The target is a cyclase from the Terrabacteria group, possibly one domain of a longer protein, and the binder is a nanobody of 125 residues. Both chains are numbered sequentially as shown.

Target sequence: MSYVVFRAKVADYDTWKQVFDEDATDRKSGGSEGGQLFRDASDPNLVFILFKWDLDKAREYGQSQHLQKKMQEAGVTEAPDIFFMEEVGQLSS

Starting nanobody sequence: QVQLQESGGGLVQAGGSLRLSCAASGRTDDIKRMGWFRKAPGKEREFVAAIIRSIDFAYYADSVKGRFAFSRDNAKNTVYLQMNSLKPEDTAVYYCVATTFETDGDYSPRLEKYWGQGTQVTVSS

Backbone model:
Amino acid sequence: MSYVVFRAKVADYDTWKQVFDEDATDRKSGGSEGGQLFRDASDPNLVFILFKWDLDKAREYGQSQHLQKKMQEAGVTEAPDIFFMEEVGQLSS
Amino acid sequence: QVQLQESGGGLVQAGGSLRLSCAASGRTDDIKRMGWFRKAPGKEREFVAAIIRSIDFAYYADSVKGRFAFSRDNAKNTVYLQMNSLKPEDTAVYYCVATTFETDGDYSPRLEKYWGQGTQVTVSS
């Protein structure tokens, strides 16, 4: 299974979340199968997402002008961290 | 262990251009993002532009988009910032910054940031 980790600083979480949610249809069309959204426990404007996504499709989406426009609109303030990953196991504790 | 060396700063009239360079040395394969921040007097440090290596993509701050262009020479581990249509508001010390993903000898992975010494850009009106 393949996954994408996205970690970004945003100017305002609520503003970012609204734009992020509006992008859901485009992410699905780009191959995203959803994921989990987290906020840093100490910095409410640091977001972390674990997406389930085919890596070839995710790379194509990540290189699109659409994504850059959406990140700017959403108030992503710096270049995010984006990692392409495969699940190698699950932990019971 | 990444070292960064900037060059290309200077004094320029408004509307002019400058090109900044940053060469990386050391463990450069660990670099995941590389780019530029700037610090103007009385302001907090501000993101300018960076390349995200995993997707080969340059991301720009709104304030410089369309005026600044990011480029790189991977063979030399060097990034460039072409700054056009410069304004007095662009006056700052520009820092090259690299973000790495490192594992030390006890397998404790961490993201690290490395900063250059900075290069002064001054835009006169």

All structures and binding effects described here are computational estimates, and only experiments could confirm them.

In its modelled pose, the starting design lies against helical segments of the target (A58 to Q72), a loop (V76 to P80) and a strand (D81 to F84). CDR2 supplies most of the contact. Its I52 sits against A79, P80 and I82, its I55 against G62, I82 and F84, and its F57 against Q63 and Q68. Y59 spans the helix and loop, and its side chain hydrogen-bonds to the backbone of M71 and V76. In CDR1, R33 forms a salt bridge with target D81, and K32 rests on F83. Framework residues F37 and F47 cover E78, with F47 also reaching A79. This design is the first template, against which each candidate is compared.

The first candidate carries I55V in CDR2, a substitution predicted to be strongly deleterious. In the template, I55 lies against target residues G62, I82 and F84, while its backbone hydrogen-bonds to Q63. With V55 the model finds no reliable placement for the nanobody. Valine is only slightly smaller and equally nonpolar, so the contacts do not explain so large a loss. The template is unchanged.

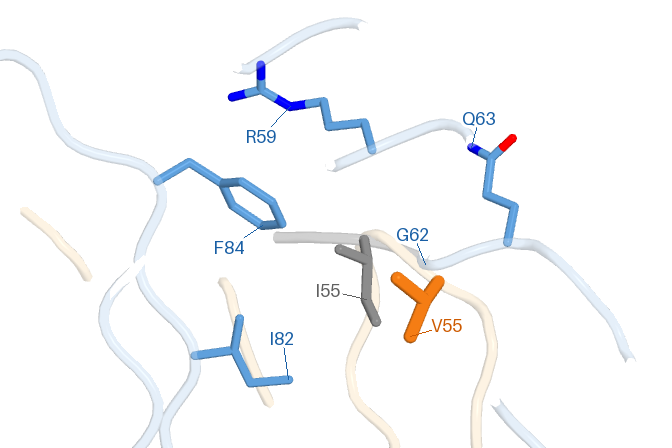
Close-up of I55V, with the old side chain in gray, the new one in orange and target residues R59, G62, Q63, I82 and F84 in blue. Here and below, any dashes link polar atoms that lie close in one sampled model; the text goes by what most predictions agree on, which may be fewer bonds.

The next candidate combines F57Y and Y59I, both in CDR2, and its predicted affinity is much lower. F57 lies on Q63 and Q68 of the target helix; Y59 touches both helix and loop and hydrogen-bonds through its side chain to the backbone of M71 and V76. No dependable pose emerges for the pair. Isoleucine cannot make those side-chain hydrogen bonds, which may contribute, but the two effects are not separated. The starting design remains the template.

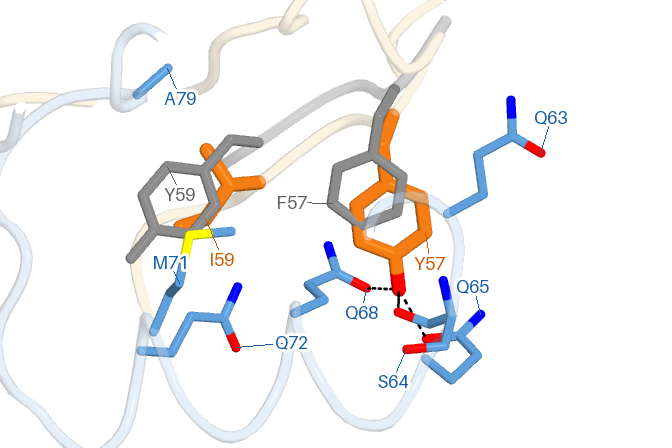
Close-up of F57Y and Y59I beside target residues Q63, S64, Q65, Q68, M71, Q72 and A79.

L111T, in CDR3, is predicted to impair binding. L111 makes only marginal contact with target residues D81 and F83, and T111 makes no lasting contact at all. A plausible reason is that threonine, being smaller and more polar, gives up what little nonpolar contact leucine has beside F83. The template stays as it is.

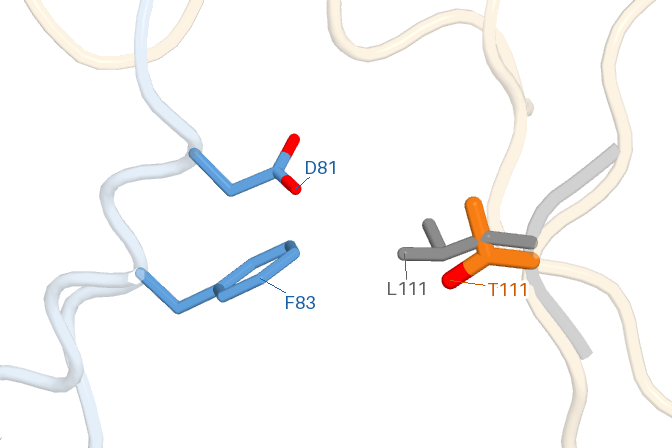
Close-up of L111T near target residues D81 and F83.

Y59K in CDR2 and K113N in CDR3 are then tried together, and the candidate is far less likely to bind, by the model. Y59 loses an aromatic ring that lies against Q68, M71, Q72, V76, E78 and A79. K113 sits near target K9, a like charge that asparagine would remove. Any relief there does not rescue the pair, whose pose is unreliable. Lysine's charged, flexible chain is probably a poor substitute for the tyrosine ring, although the pairing leaves the individual effects open. Neither substitution is kept.

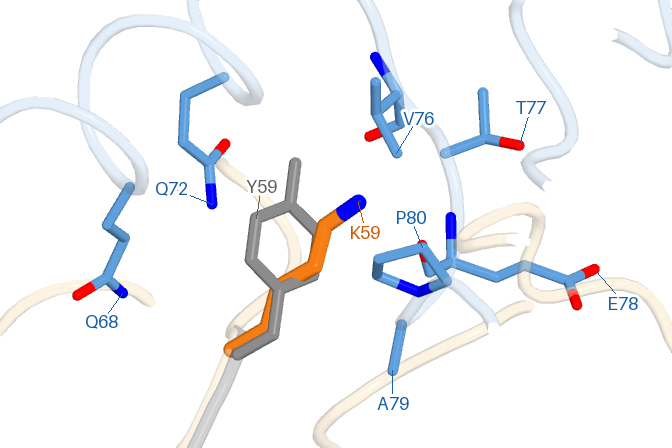
Close-up of Y59K, laid onto the earlier design's pose, with target residues Q68, Q72, V76, T77, E78, A79 and P80.

Y59F changes the same position alone, and it is predicted to be harmful. Phenylalanine keeps the aromatic ring but lacks tyrosine's hydroxyl, so it cannot make the side-chain hydrogen bonds to the backbone of target M71 and V76. The model no longer settles on a trustworthy pose. Since the hydroxyl is the only group removed, its polar contacts are the likely reason. Y59 stays in the template.

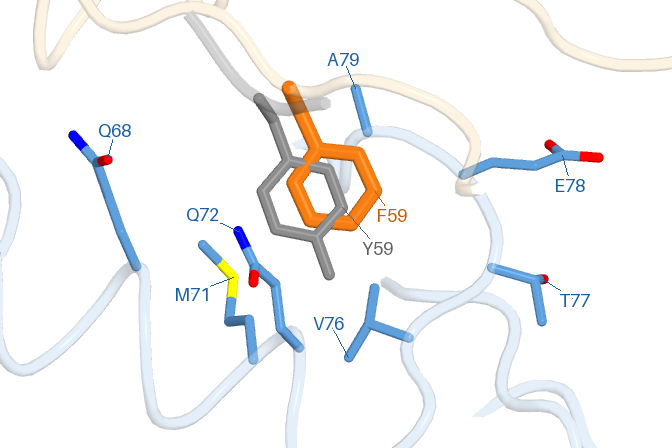
Close-up of Y59F with target residues Q68, M71, Q72, V76, T77, E78 and A79.

S54T joins Y59K in another CDR2 candidate, for which the predicted loss of binding is large. S54 hydrogen-bonds to R59 through its backbone and to the backbone of I82 through its side chain. Threonine retains a hydroxyl but adds bulk; lysine replaces the broad tyrosine contact with a charged chain. The loss of tyrosine offers a likely reason for the failure, yet the share due to S54T is unknown. The model cannot place the candidate dependably, and the pair is dropped.

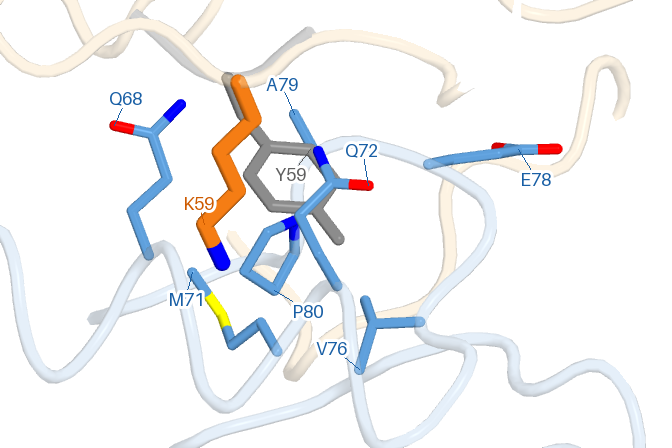
Close-up of Y59K, laid onto the earlier design's pose, with target residues Q68, M71, Q72, V76, E78, A79 and P80.

R33Y in CDR1 and S54R in CDR2 form the next candidate, which is predicted to be strongly deleterious. R33 makes a salt bridge with target D81 and a side-chain hydrogen bond to the backbone of A79. Tyrosine has no positive charge to offer D81, while S54R places one where the template's serine contacts R59. Either charge change could hurt, and the model, lacking a firm pose, cannot tell them apart. The template again stands.

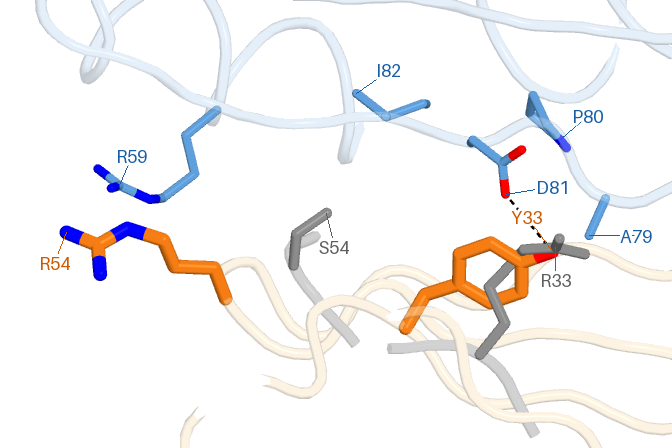
Close-up of R33Y and S54R with target residues R59, A79, P80, D81 and I82.

R33K, a single CDR1 substitution, is predicted to improve binding. K33 keeps the salt bridge with D81 and the side-chain hydrogen bond to the backbone of A79, and it lies against A79 and P80. The template's arginine also sits close to target R7, a like-charge contact that is absent with lysine. Easing that repulsion while preserving the D81 pairing is a reasonable explanation, although I52 loses its contact with I82. R33K is carried forward, and the nanobody with K33 becomes the template.

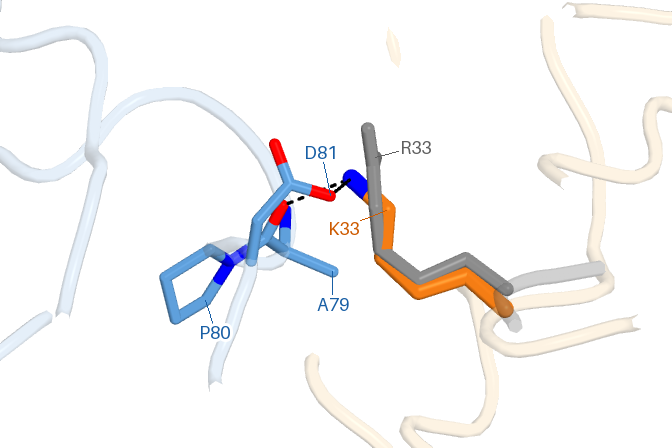
Close-up of R33K with target residues A79, P80 and D81.

In CDR3, F101W is predicted to be neutral. Both F101 in the current template and W101 in the candidate rest against target F83. One aromatic side chain replaces another, and the larger ring system brings no additional contact, which fits the unchanged prediction. F101 is retained.

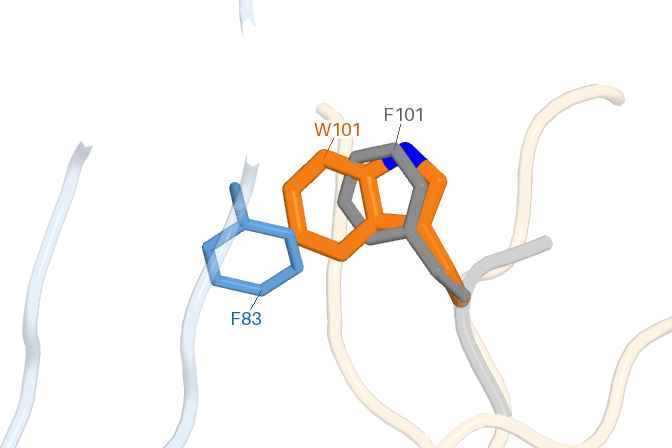
Close-up of F101W beside target residue F83.

Y59L returns to CDR2, and the candidate's predicted affinity is far lower. In this template, the Y59 side chain hydrogen-bonds to the backbone of M71, Q72 and V76 and spreads across M71, Q72, V76, E78 and A79. L59 keeps only the contacts with Q72 and A79, and framework residue F47 also loses A79. Leucine is nonpolar but has neither the ring nor the hydroxyl, a likely reason for the reduced contact. The template keeps Y59.

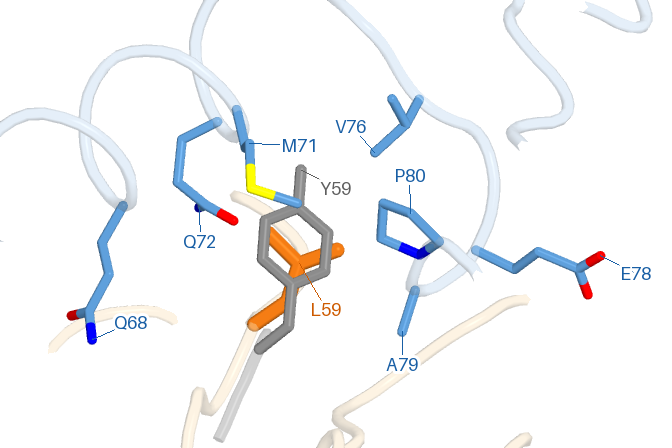
Close-up of Y59L with target residues Q68, M71, Q72, V76, E78, A79 and P80.

I52L and Y59G, both in CDR2, are changed together; the result is predicted to be severely harmful. I52 touches A79 and P80, a contact another nonpolar side chain might preserve. Glycine, however, has no side chain with which to replace Y59's contacts. That absence probably matters, but the pair yields no reliable pose and does not reveal what I52L does by itself. Both changes are left out.

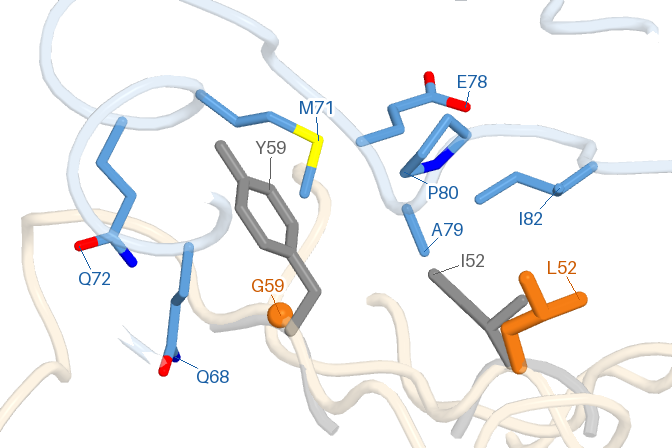
Close-up of I52L and Y59G, laid onto the earlier design's pose, with target residues Q68, M71, Q72, E78, A79, P80 and I82.

S54F is paired with Y59L, and the candidate is much less likely to bind, by the model. S54 contributes a backbone hydrogen bond to R59 and contact with F84, and phenylalanine is far bulkier. Y59L is already predicted to be strongly deleterious by itself in this template, so it can account for much of the outcome without showing whether S54F adds harm. The model gives no firm pose, and the template does not change.

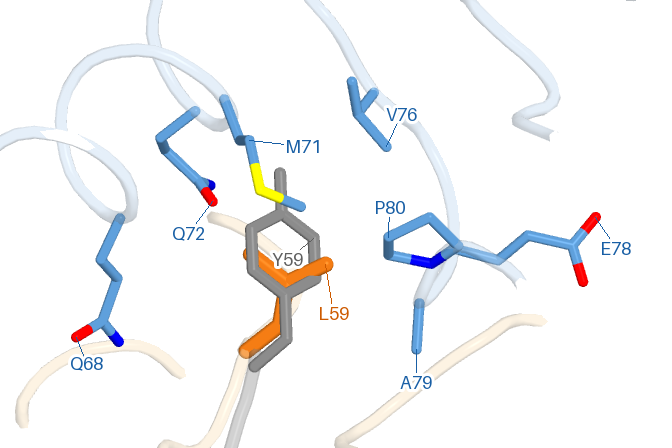
Close-up of Y59L with target residues Q68, M71, Q72, V76, E78, A79 and P80.

F57L in CDR2 and D106S in CDR3 are introduced together, and they are predicted to be beneficial. L57 retains contact with target Q68 but gives up Q63. Position 106 has no steady target contact before or after the change. Elsewhere, K32 regains F83 and I55 regains I82. These restored contacts may help, but they do not show which substitution brings the gain. Both are carried forward, so the template now has K33, L57 and S106.

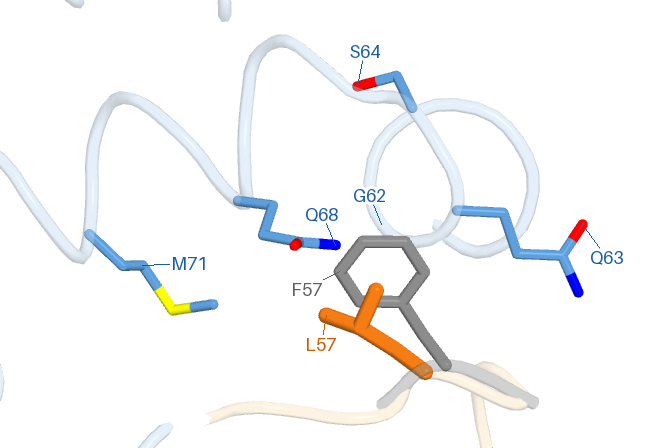
Close-up of F57L with target residues G62, Q63, S64, Q68 and M71.

I55V is tested again in this new setting, where it is predicted to be harmless. V55 still sits against G62, I82 and F84, although the backbone hydrogen bond to Q63 is no longer seen. Valine's similar nonpolar character plausibly preserves the main contact. The same substitution fares far worse in the starting design, and the contacts do not explain that difference. With no predicted gain, I55 remains.

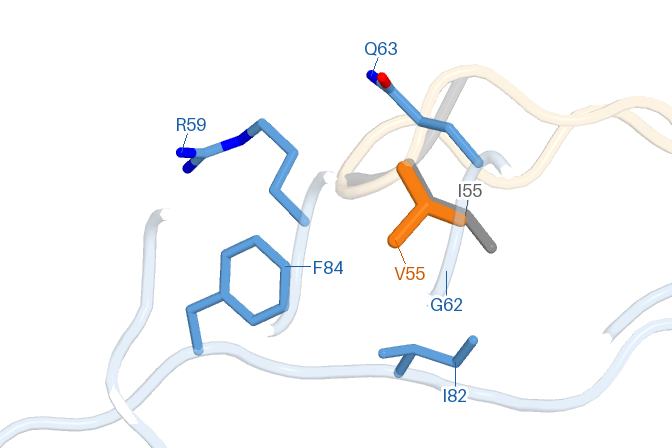
Close-up of I55V with target residues R59, G62, Q63, I82 and F84.

I52V and I55H alter two neighboring contact points in CDR2, and the predicted effect is a large loss of binding. I52 meets A79, P80 and I82; I55 meets G62, I82 and F84. Valine is still nonpolar at 52, whereas histidine brings a polar ring to a largely nonpolar site at 55. That mismatch may be important, but the substitutions are not tested separately here, and the modelled pose is not trustworthy. The template is kept.

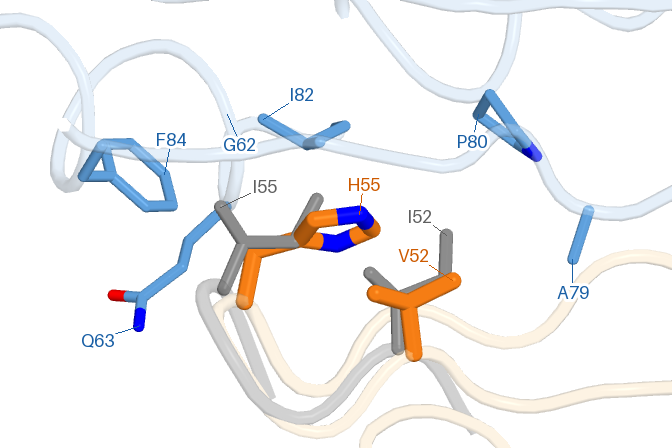
Close-up of I52V and I55H with target residues G62, Q63, A79, P80, I82 and F84.

F101L, in CDR3, is predicted to be helpful. F101 has no steady target contact in the current template, while L101 settles against F83. In the same loop, L111 also gains contact with target R7. Leucine's smaller, flexible side chain may suit this arrangement better than the aromatic ring. L101 joins K33, L57 and S106 in the new template.

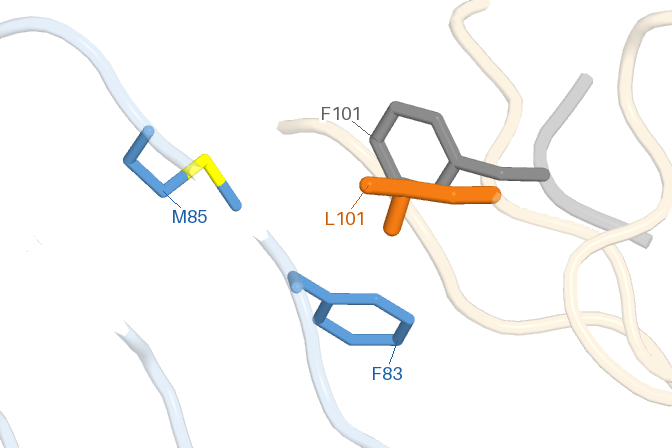
Close-up of F101L with target residues F83 and M85.

A50K, at the start of CDR2, is predicted to impair binding severely. A50 makes only slight contact with target A79, and the model cannot place the lysine variant reliably. Exchanging a very small side chain for a long, charged one probably disturbs the interface around it. A50 therefore stays.

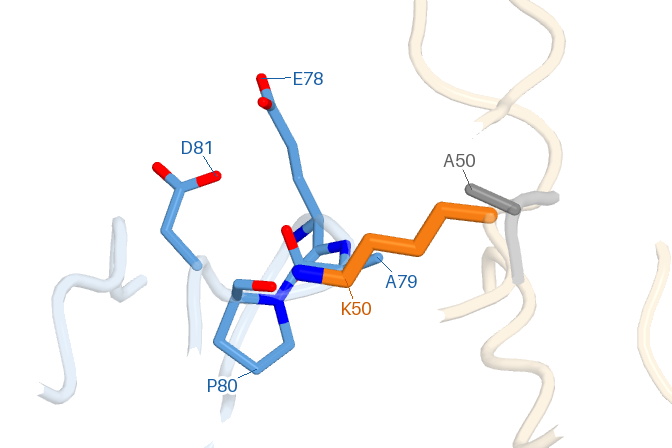
Close-up of A50K, laid onto the earlier design's pose, with target residues E78, A79, P80 and D81.

L57M in CDR2 and L111V in CDR3 are combined, and predicted affinity is higher. M57 reaches L67, Q68 and M71 on the target helix, where L57 touches only Q68. V111 keeps F83 but loses R7, and I55 no longer makes its backbone hydrogen bond to Q63. The wider contact of the long, nonpolar methionine may help, though the pair does not prove which substitution is responsible. Both are carried forward.

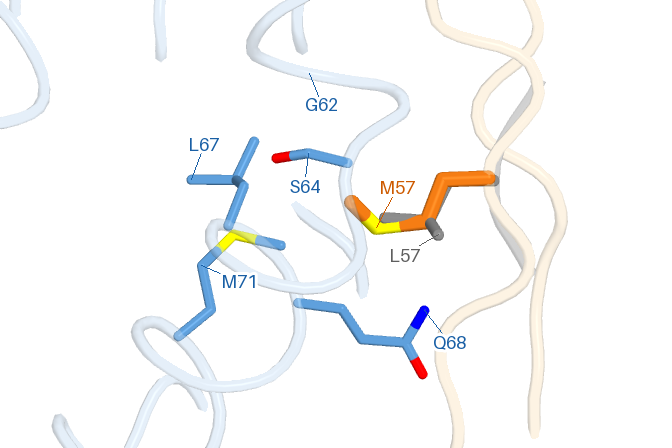
Close-up of L57M with target residues G62, S64, L67, Q68 and M71.

This last candidate is the overall best. It differs from the starting design by R33K, F57M, F101L, D106S and L111V, and is predicted to bind far better, with a confidently modelled interface.

Final nanobody sequence: QVQLQESGGGLVQAGGSLRLSCAASGRTDDIKKMGWFRKAPGKEREFVAAIIRSIDMAYYADSVKGRFAFSRDNAKNTVYLQMNSLKPEDTAVYYCVATTLETDGSYSPRVEKYWGQGTQVTVSS

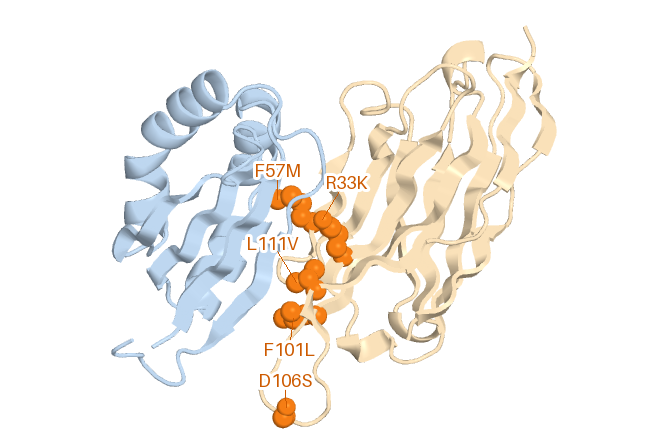
The whole final complex, with the target in pale blue, the nanobody in pale orange and the side chains that differ from the start as orange spheres.

The predictions favor a nanobody that places CDR2 along the target's helix and neighboring loop, with CDR1 and CDR3 meeting the strand. Position 59 is the clearest anchor: it calls for tyrosine, with both an aromatic ring and a hydroxyl. Phenylalanine and leucine each fare worse alone, and every pair that replaces Y59 also fares far worse.

At position 33, a positive charge suits target D81, and lysine is favored over arginine near R7. Positions 52 and 55 sit on nonpolar surface and appear to want nonpolar side chains; valine at 55 is tolerated in one setting but not another, and the histidine result is clouded by its partner. Position 57 can use a flexible nonpolar side chain to follow the helix, with methionine making the broadest contact, although both gains there come with a second change.

In CDR3, leucine at 101 and a nonpolar residue at 111 suit F83, while threonine at 111 is unfavorable. Position 50 should stay small, since lysine is predicted to be very harmful. Position 54 is best left as serine for now: all its replacements appear in pairs that fare far worse, so none is judged alone. The D106S contribution is likewise unresolved. The main things to avoid are losing the tyrosine at 59, forcing bulk and charge into position 50, and, with less certainty because it was tested only in a pair, giving up the positive charge that faces D81.